Client: The target is an HPt domain-containing protein from Arthrobacter.

Target sequence: MAALPAAAPLVDPAALQDLGVQLDSPAVAKGFARDYTKMWDQRYRSLASALERGDLAGSMDAVLSLKTSSAMVGGLRLAQLAGELEGALRAGDMDHALSLLHDVAERGDETVDELQFSYVLWES

Starting minibinder: MSEEDRELYRYAVRKAKKVLKELEDGDPEAVAEALEVILLFMQIAETPEDREEYRKLAKRFAKAVKEGDPEEMIKVLRKLLRKVEKKLR

Predicted complex (target, then binder):
Amino acid sequence: MAALPAAAPLVDPAALQDLGVQLDSPAVAKGFARDYTKMWDQRYRSLASALERGDLAGSMDAVLSLKTSSAMVGGLRLAQLAGELEGALRAGDMDHALSLLHDVAERGDETVDELQFSYVLWES
Amino acid sequence: MSEEDRELYRYAVRKAKKVLKELEDGDPEAVAEALEVILLFMQIAETPEDREEYRKLAKRFAKAVKEGDPEEMIKVLRKLLRKVEKKLR
């Protein structure tokens, strides 16, 4: 079947909807997503820099930051990639961790674009 | 609690300490990071009572942000840290 199955959505909108319900404020959830998009470049650069320096502790902190924040906004594919990178770090496989950076960058840019598009369409 | 959960908890405490200092120093990016760390403690809370307390702190923080009240933001983070550092004992 050449046409399917369709890939899972890059961003699961239930995550931000649930956050808005938990905090009794859709506006706060929307602001959180907006802040995530503004912080993405810095998070990526922090991870990449730590990996390039061979800084295992710094890399672990950076990847945990990326994984947890991505899950909160519903960026499930990016969170999964961060989990793979985390696993490589725990195994001491620095080459594998470095090999994932390109995919992380690409998925992150796509996640930010989708959040920005969806965010502009929703007011409350 | 698994070793992975304990490591995530230690990360969360380190981040909370860093973010509190940044809030006290007036770093504008610290506001987003502060909400994020409260939400992280909600996710990894061991008991429903802890999760509910962290949720209330997150709501209180969100209100402080909407009202532009940095003293209240700092107060919330200090209360969070007192609680989570006790649990490391």
């Amino acid at each position: 079947m050449a046409a399917l199955p369709a890939a899972a959505p890059l961003v699961d909108p239930a995550a931000l909807q649930d956050l808005g319900v938990q905090l009794d404020s859709p506006a706060v959830a929307k602001g959180f997503a907006r802040d995530y998009t503004k912080m993405w470049d810095q998070r990526y650069r922090s991870l990449a820099s730590a990996l390039e320096r061979g800084d295992l502790a710094g890399s672990m902190d950076a990847v945990l930051s990326l994984k947890t924040s991505s899950a909160m906004v519903g960026g499930l594919r990016l969170a999964q990639l961060a989990g793979e990178l985390e696993g490589a770090l725990r195994a001491g496989d620095m080459d594998h961790a470095l090999s994932l950076l390109h995919d992380v960058a690409e998925r992150g840019d796509e996640t930010v674009d989708e959040l920005q598009f969806s965010y502009v369409l929703w007011e409350s | 609690m698994s070793e992975e959960d304990r490591e995530l908890y230690r990360y969360a405490v380190r981040k909370a300490k860093k973010v509190l200092k940044e809030l006290e120093d007036g770093d504008p990016e610290a506001v987003a990071e502060a909400l994020e760390v409260i939400l992280l403690f909600m996710q990894i809370a061991e008991t429903p009572e802890d999760r509910e307390e962290y949720r209330k702190l997150a709501k209180r923080f969100a209100k402080a942000v909407k009202e532009g009240d940095p003293e209240e933001m700092i107060k919330v983070l200090r209360k969070l840290l007192r609680k989570v550092e006790k649990k490391l004992r």

Consultant: All structures and binding outcomes here are computed predictions, not laboratory measurements.

Client: What does L8M/Q43I/A58R do? Binder Leu8 (helix 1) grazes target Leu64 and Thr68, Gln43 (helix 2) target Met72, and Ala58 (helix 3) target Leu23.

Consultant: Predicted binding is much weaker. The new methionine and isoleucine settle against target Thr68 and Met72, respectively, but binder Leu35 loses target Phe32. The substitutions may disturb neighboring packing.

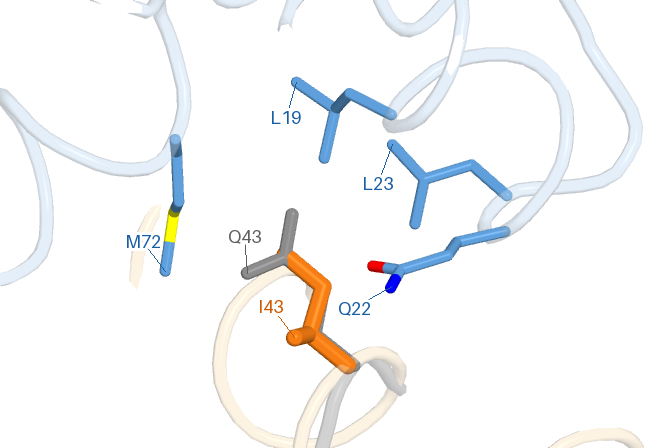
Q43I near target Leu19, Gln22, Leu23 and Met72, with the old binder overlaid on the new pose: old side chain gray, new orange, target blue. Here and below, any dashes link polar atoms that lie close in one sampled model; some don't hold up in repeat predictions, and the text doesn't count them.

Client: And Y11L/A32S/K66E? Binder Tyr11 (helix 1) lies against target Asp61, Leu64 and Ser65, hydrogen-bonding to the serine's backbone. Ala32 (helix 2) touches target Asp35; Lys66 (helix 3) has no lasting contact.

Consultant: It outperforms the start in silico and becomes the incumbent. The leucine meets target Met60 and Leu64, while the serine and glutamate hydrogen-bond to target Asp35 and Ser25, respectively. A nonpolar fit flanked by polar bonds may explain the gain, though no substitution is isolated.

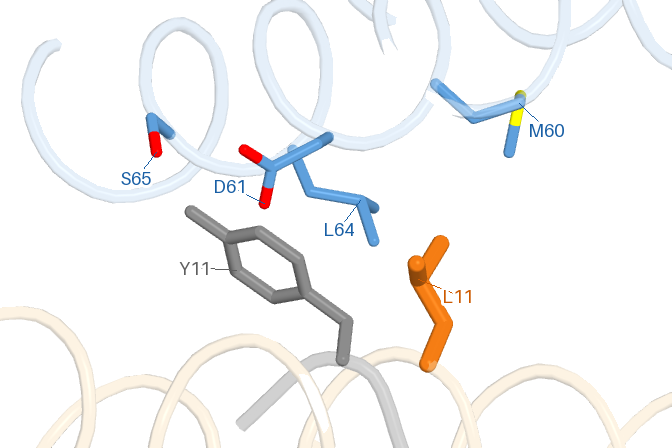
Y11L beside target Met60, Asp61, Leu64 and Ser65.

Client: What about E33F/E36Y/L40Q, in helix 2? Binder Glu33 touches target Met39, and Leu40 brushes target Thr68. Glu36 rests on target Phe32, Ser65 and Thr68 and salt-bridges target Arg43.

Consultant: This candidate underperforms badly in silico. The tyrosine hydrogen-bonds to target Ser65 and Thr68, while the phenylalanine and glutamine make only glancing contact. Losing the charge pair with target Arg43 probably contributes.

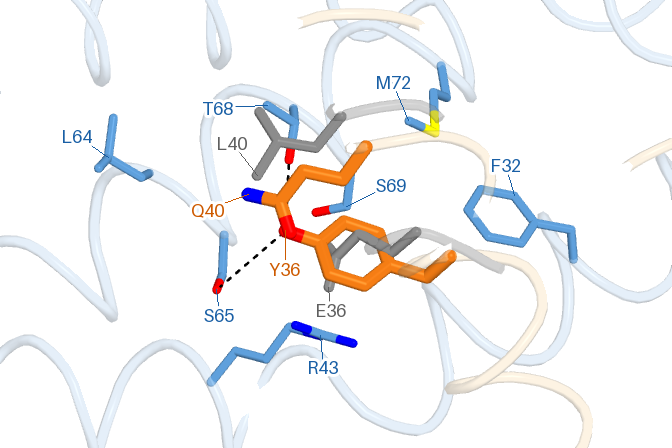
E36Y and L40Q with target Phe32, Arg43, Ser65 and Thr68.

Client: How does E36Q/M42T/R55L fare? Besides the salt-bridging Glu36, it replaces binder Met42 (helix 2) and Arg55 (helix 3), which both skim target Gln22.

Consultant: It is predicted to weaken binding. The leucine presses on target Gln22, and the threonine loses touch. The glutamine keeps glutamate's shape and hydrogen-bonds to target Arg43, but a neutral amide may be a poorer partner for arginine.

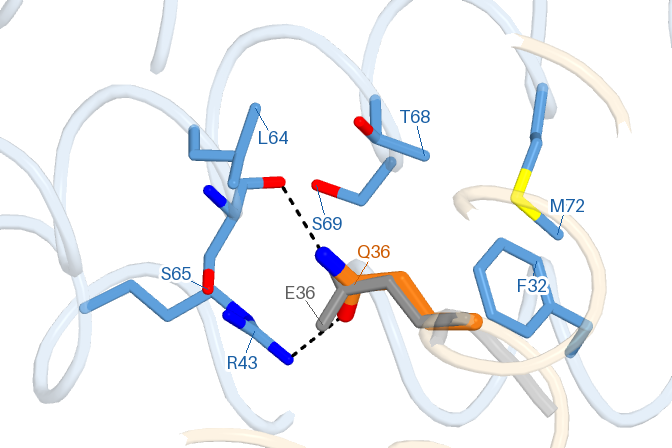
E36Q among target Phe32, Arg43, Ser65 and Thr68.

Client: Take E36R/Q43R/K59I. Binder Glu36 pairs with target Arg43, binder Gln43 hydrogen-bonds to target Thr68, and Lys59 (helix 3) leans on target Leu23.

Consultant: Predicted binding falls sharply. The isoleucine keeps target Leu23, but binder Arg43 trades the hydrogen bond for contact with target Met72. Binder Arg36 puts a positive charge beside target Arg43, so repulsion is a likely factor.

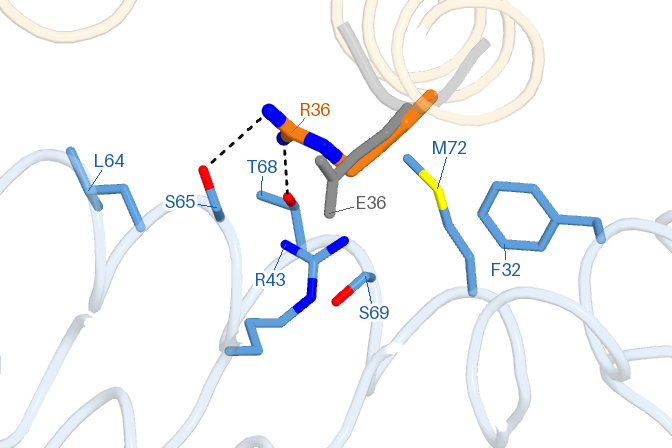
E36R near target Phe32, Arg43, Ser65 and Met72.

Client: What of K15A/E29R/E36Q? Binder Lys15 (helix 1) salt-bridges target Asp61 and hydrogen-bonds to target Ser65. Glu29 (helix 2) grazes target Met39 and Gln42, and Glu36 has its charge pair.

Consultant: The candidate underperforms in silico. Neither the alanine nor the arginine holds a contact, and the glutamine hydrogen-bonds to target Arg43 and Ser65. The lost charge pairing with target Asp61 and Arg43 plausibly costs it.

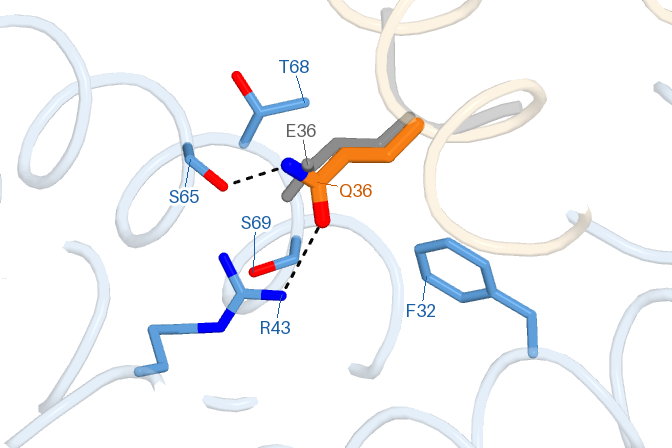
E36Q with target Phe32, Arg43, Ser65 and Ser69.

Client: And L35Q/E36A/L39I, along helix 2? Binder Leu35 sits on target Leu23 and Phe32, Glu36 pairs with target Arg43, and Leu39 contacts target Leu19 and Met72.

Consultant: Predicted binding is far weaker, and the binder shifts. The isoleucine retains leucine's partners, but the glutamine moves to target Val28 and the alanine keeps only target Phe32. Putting a polar group on a greasy patch while deleting a salt bridge probably unseats the helix.

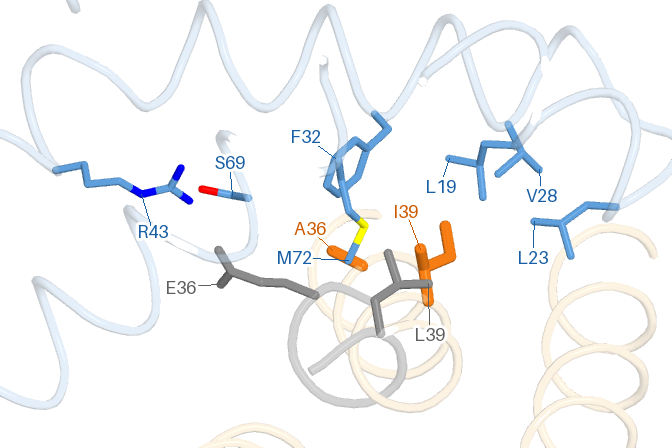
L39I and E36A near target Leu19, Leu23, Phe32, Arg43 and Met72.

Client: What happens with D27N/E36Q/I74A? Unlike the salt-bridging Glu36, binder Asp27 (a loop) and Ile74 (helix 4) have no stable target contact.

Consultant: Binding is predicted to weaken. The glutamine again offers target Arg43 only a hydrogen bond, and the other positions stay uninvolved. That points toward the missing charge, although shrinking the isoleucine could also affect the binder's fold.

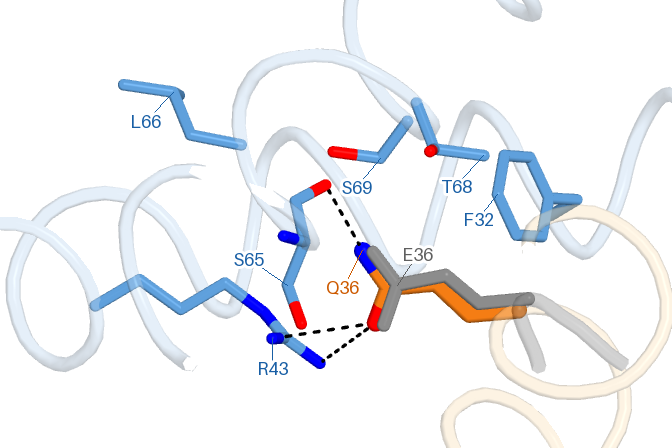
E36Q beside target Phe32, Arg43 and Ser65.

Client: How about E4L/E33Q/L35F? Binder Glu4 (helix 1) salt-bridges target Arg90, Glu33 touches target Met39, and Leu35 covers target Leu23 and Phe32.

Consultant: It underperforms heavily in silico. The new leucine touches target Arg90 without pairing charges, and the glutamine scarcely reaches target Met39. The phenylalanine adds target Val28, yet binder Glu36 loses its packing against target Ser65, so the ring may be too bulky.

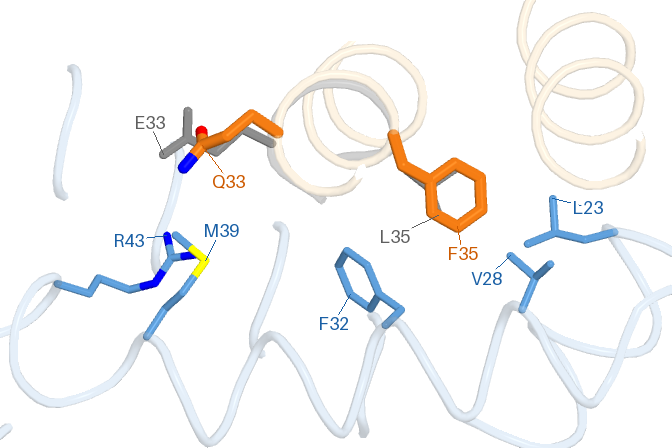
L35F and E33Q with target Leu23, Val28, Phe32 and Met39.

Client: What does E33D/L40I/K59V give? Binder Glu33 rests on target Met39, Leu40 brushes target Thr68, and Lys59 lies against target Leu23.

Consultant: Predicted binding is stronger, making this the incumbent. The shorter aspartate salt-bridges target Arg43, the isoleucine fits against target Leu64 and Thr68, and the valine meets target Leu23 and Asp24. Binder Ser32 loses its hydrogen bond, but closer packing and added charge pairing may together outweigh that.

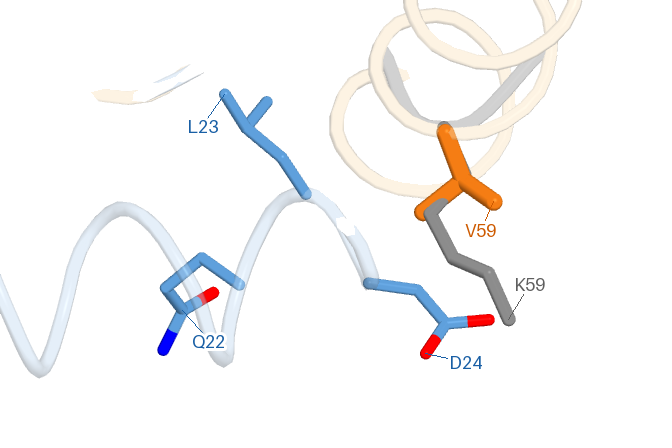
K59V beside target Gln22, Leu23 and Asp24.

Client: Consider S32R/I40A/M42P, in helix 2. Binder Ser32 touches target Asp35, Ile40 sits on target Leu64 and Thr68, and Met42 skims target Gln22.

Consultant: This is predicted to weaken binding greatly. The new arginine approaches the like-charged target Arg43, the alanine gives up isoleucine's packing, and the proline makes no steady contact and may distort the helix. Any of these could be responsible.

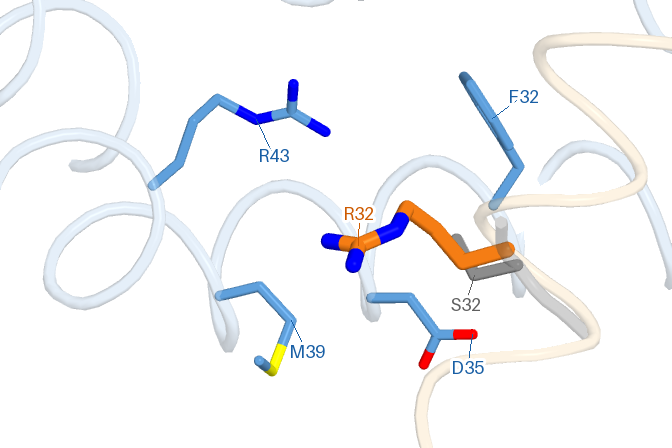
S32R near target Phe32, Asp35, Met39 and Arg43.

Client: And L35K/R51K/E66Y? Binder Leu35 covers target Leu23 and Phe32. In helix 3, Arg51 grazes target Gln22, while Glu66 hydrogen-bonds to target Ser25 and touches target Val28.

Consultant: Predicted binding is much weaker, with the binder repositioned. Binder Lys35 leaves target Leu23 and pairs with target Asp35, near the positive target Arg34; the other new residues lose contact. A charge seems ill suited to leucine's hydrophobic seat.

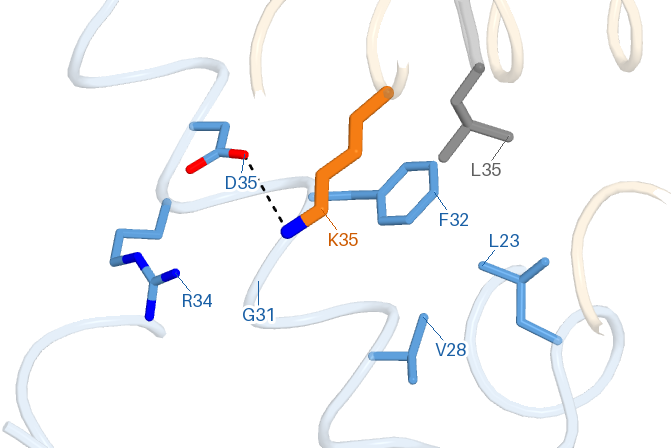
L35K with target Leu23, Phe32, Arg34 and Asp35.

Client: What about E36Q/R51A/A62S? Binder Glu36 bonds to target Arg43 and Ser65, Arg51 brushes target Gln22, and Ala62 (helix 3) touches target Val28.

Consultant: It underperforms the incumbent in silico. The serine keeps target Val28, the alanine has no partner, and the glutamine holds target Ser65 but loses target Arg43. Every E36Q candidate so far fares worse, suggesting the charge matters, though the substitution never appears alone.

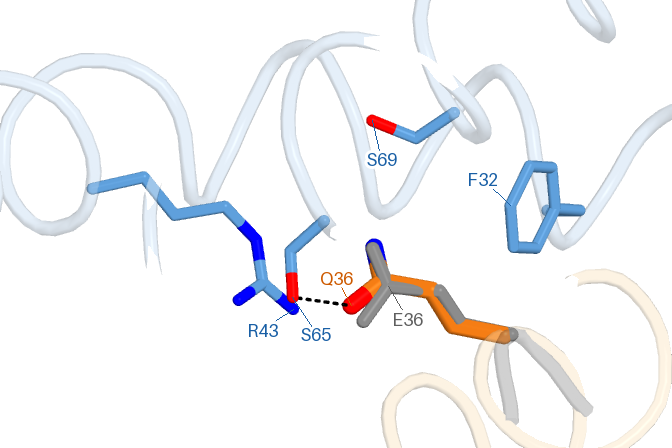
E36Q near target Phe32, Arg43, Ser65 and Ser69.

Client: How does E29M/D33N/E66K compare? Binder Glu29 lies on target Met39, Asp33 pairs with target Arg43, and Glu66 contacts target Ser25 and Val28.

Consultant: Predicted binding is essentially unchanged, so the incumbent stays. The asparagine drops the salt bridge and the lysine keeps only target Val28, while the methionine spans target Asp35 and Met39. Binder Ser32 regains its hydrogen bond. Either the lost bonds are dispensable or these gains compensate.

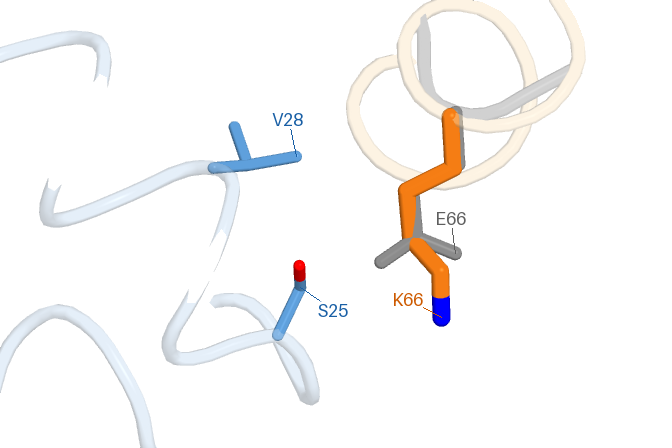
E66K beside target Ser25 and Val28.

Client: What comes of D33L/E36S/A58Y? Binder Asp33 and Glu36 both salt-bridge target Arg43, and Ala58 grazes target Leu23.

Consultant: The candidate underperforms severely in silico. No reliable binding arrangement emerges, so its contacts are unknown. Stripping target Arg43 of its acidic partners is a plausible cause, as is crowding by the tyrosine.

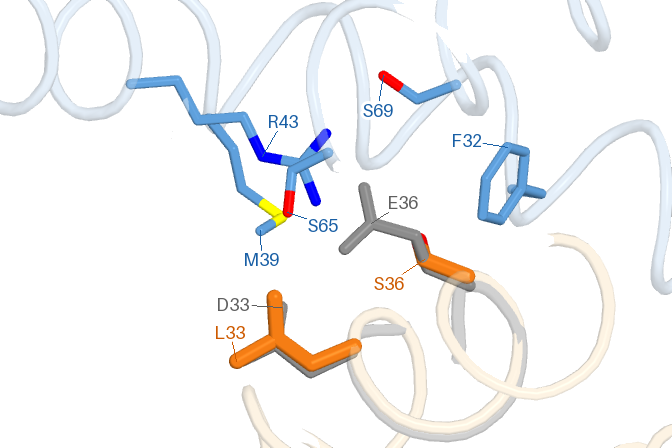
E36S and D33L overlaid on the earlier design's pose, near target Phe32, Met39, Arg43 and Ser65.

Client: And E29Q/R51K/K63M? Binder Glu29 touches target Met39, Arg51 skims target Gln22, and Lys63 (helix 3) has no regular partner.

Consultant: Predicted binding stays about level, and the incumbent stands. None of the new residues keeps a target contact, which suggests these positions are peripheral.

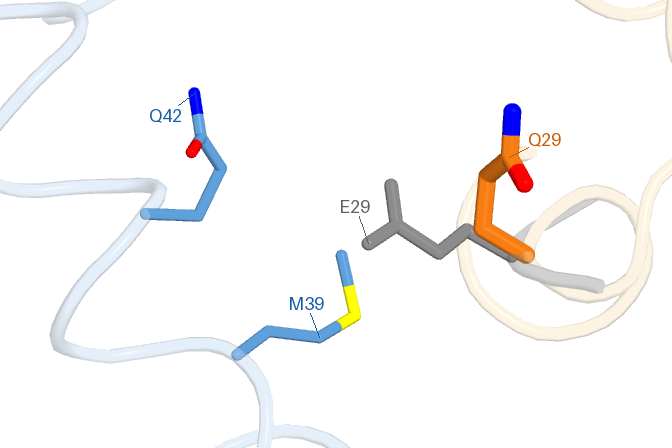
E29Q near target Met39 and Gln42.

Client: What does S32T/L35I/A62V do? Binder Ser32 touches target Asp35, Leu35 target Leu23 and Phe32, and Ala62 target Val28.

Consultant: It is predicted to weaken binding. The threonine hydrogen-bonds to target Asp35 and the valine adds target Leu23, but the isoleucine loses that leucine, and binder Val65 loses target Val28. Branching near the backbone may fit poorly here.

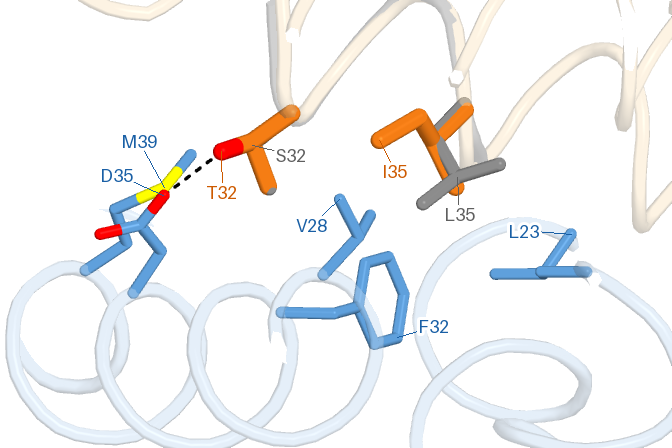
S32T and L35I with target Leu23, Phe32, Asp35 and Met39.

Client: Which design is best overall?

Consultant: The incumbent, carrying Y11L/A32S/K66E and E33D/L40I/K59V, outperforms the start in silico and has a confidently predicted interface.

Final sequence: MSEEDRELYRLAVRKAKKVLKELEDGDPEAVSDALEVILIFMQIAETPEDREEYRKLAVRFAKAVEEGDPEEMIKVLRKLLRKVEKKLR

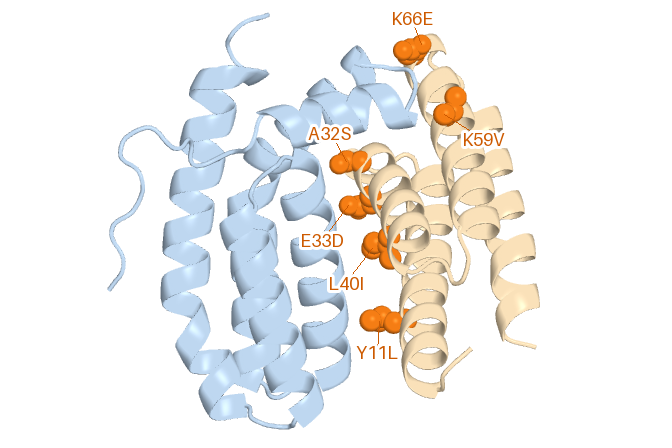
The final complex, with the target pale blue, the binder pale orange and side chains differing from the start as orange spheres.

Client: What does this target want from a binder?

Consultant: The predictions favor snug aliphatic packing with well-placed charges, though the substitutions come in groups, so individual roles are inferred. Binder Leu35 and Leu39 cover the patch of target Leu19, Leu23, Phe32 and Met72. Binder Leu11 and Ile40 meet target Leu64, while binder Val59 and Ala62 sit on target Leu23 and Val28, respectively.

Among polar contacts, they favor binder Glu36 facing target Arg43, with binder Asp33 as a more replaceable partner. Binder Lys15 pairs with target Asp61, binder Glu4 with target Arg90, and binder Gln43 hydrogen-bonds to target Thr68. Binder positions 29, 51 and 63 look tolerant.

They disfavor removing the acid at binder position 36, placing positive charge near target Arg43, putting proline in helix 2, and replacing binder Leu35 with polar, aromatic or beta-branched side chains.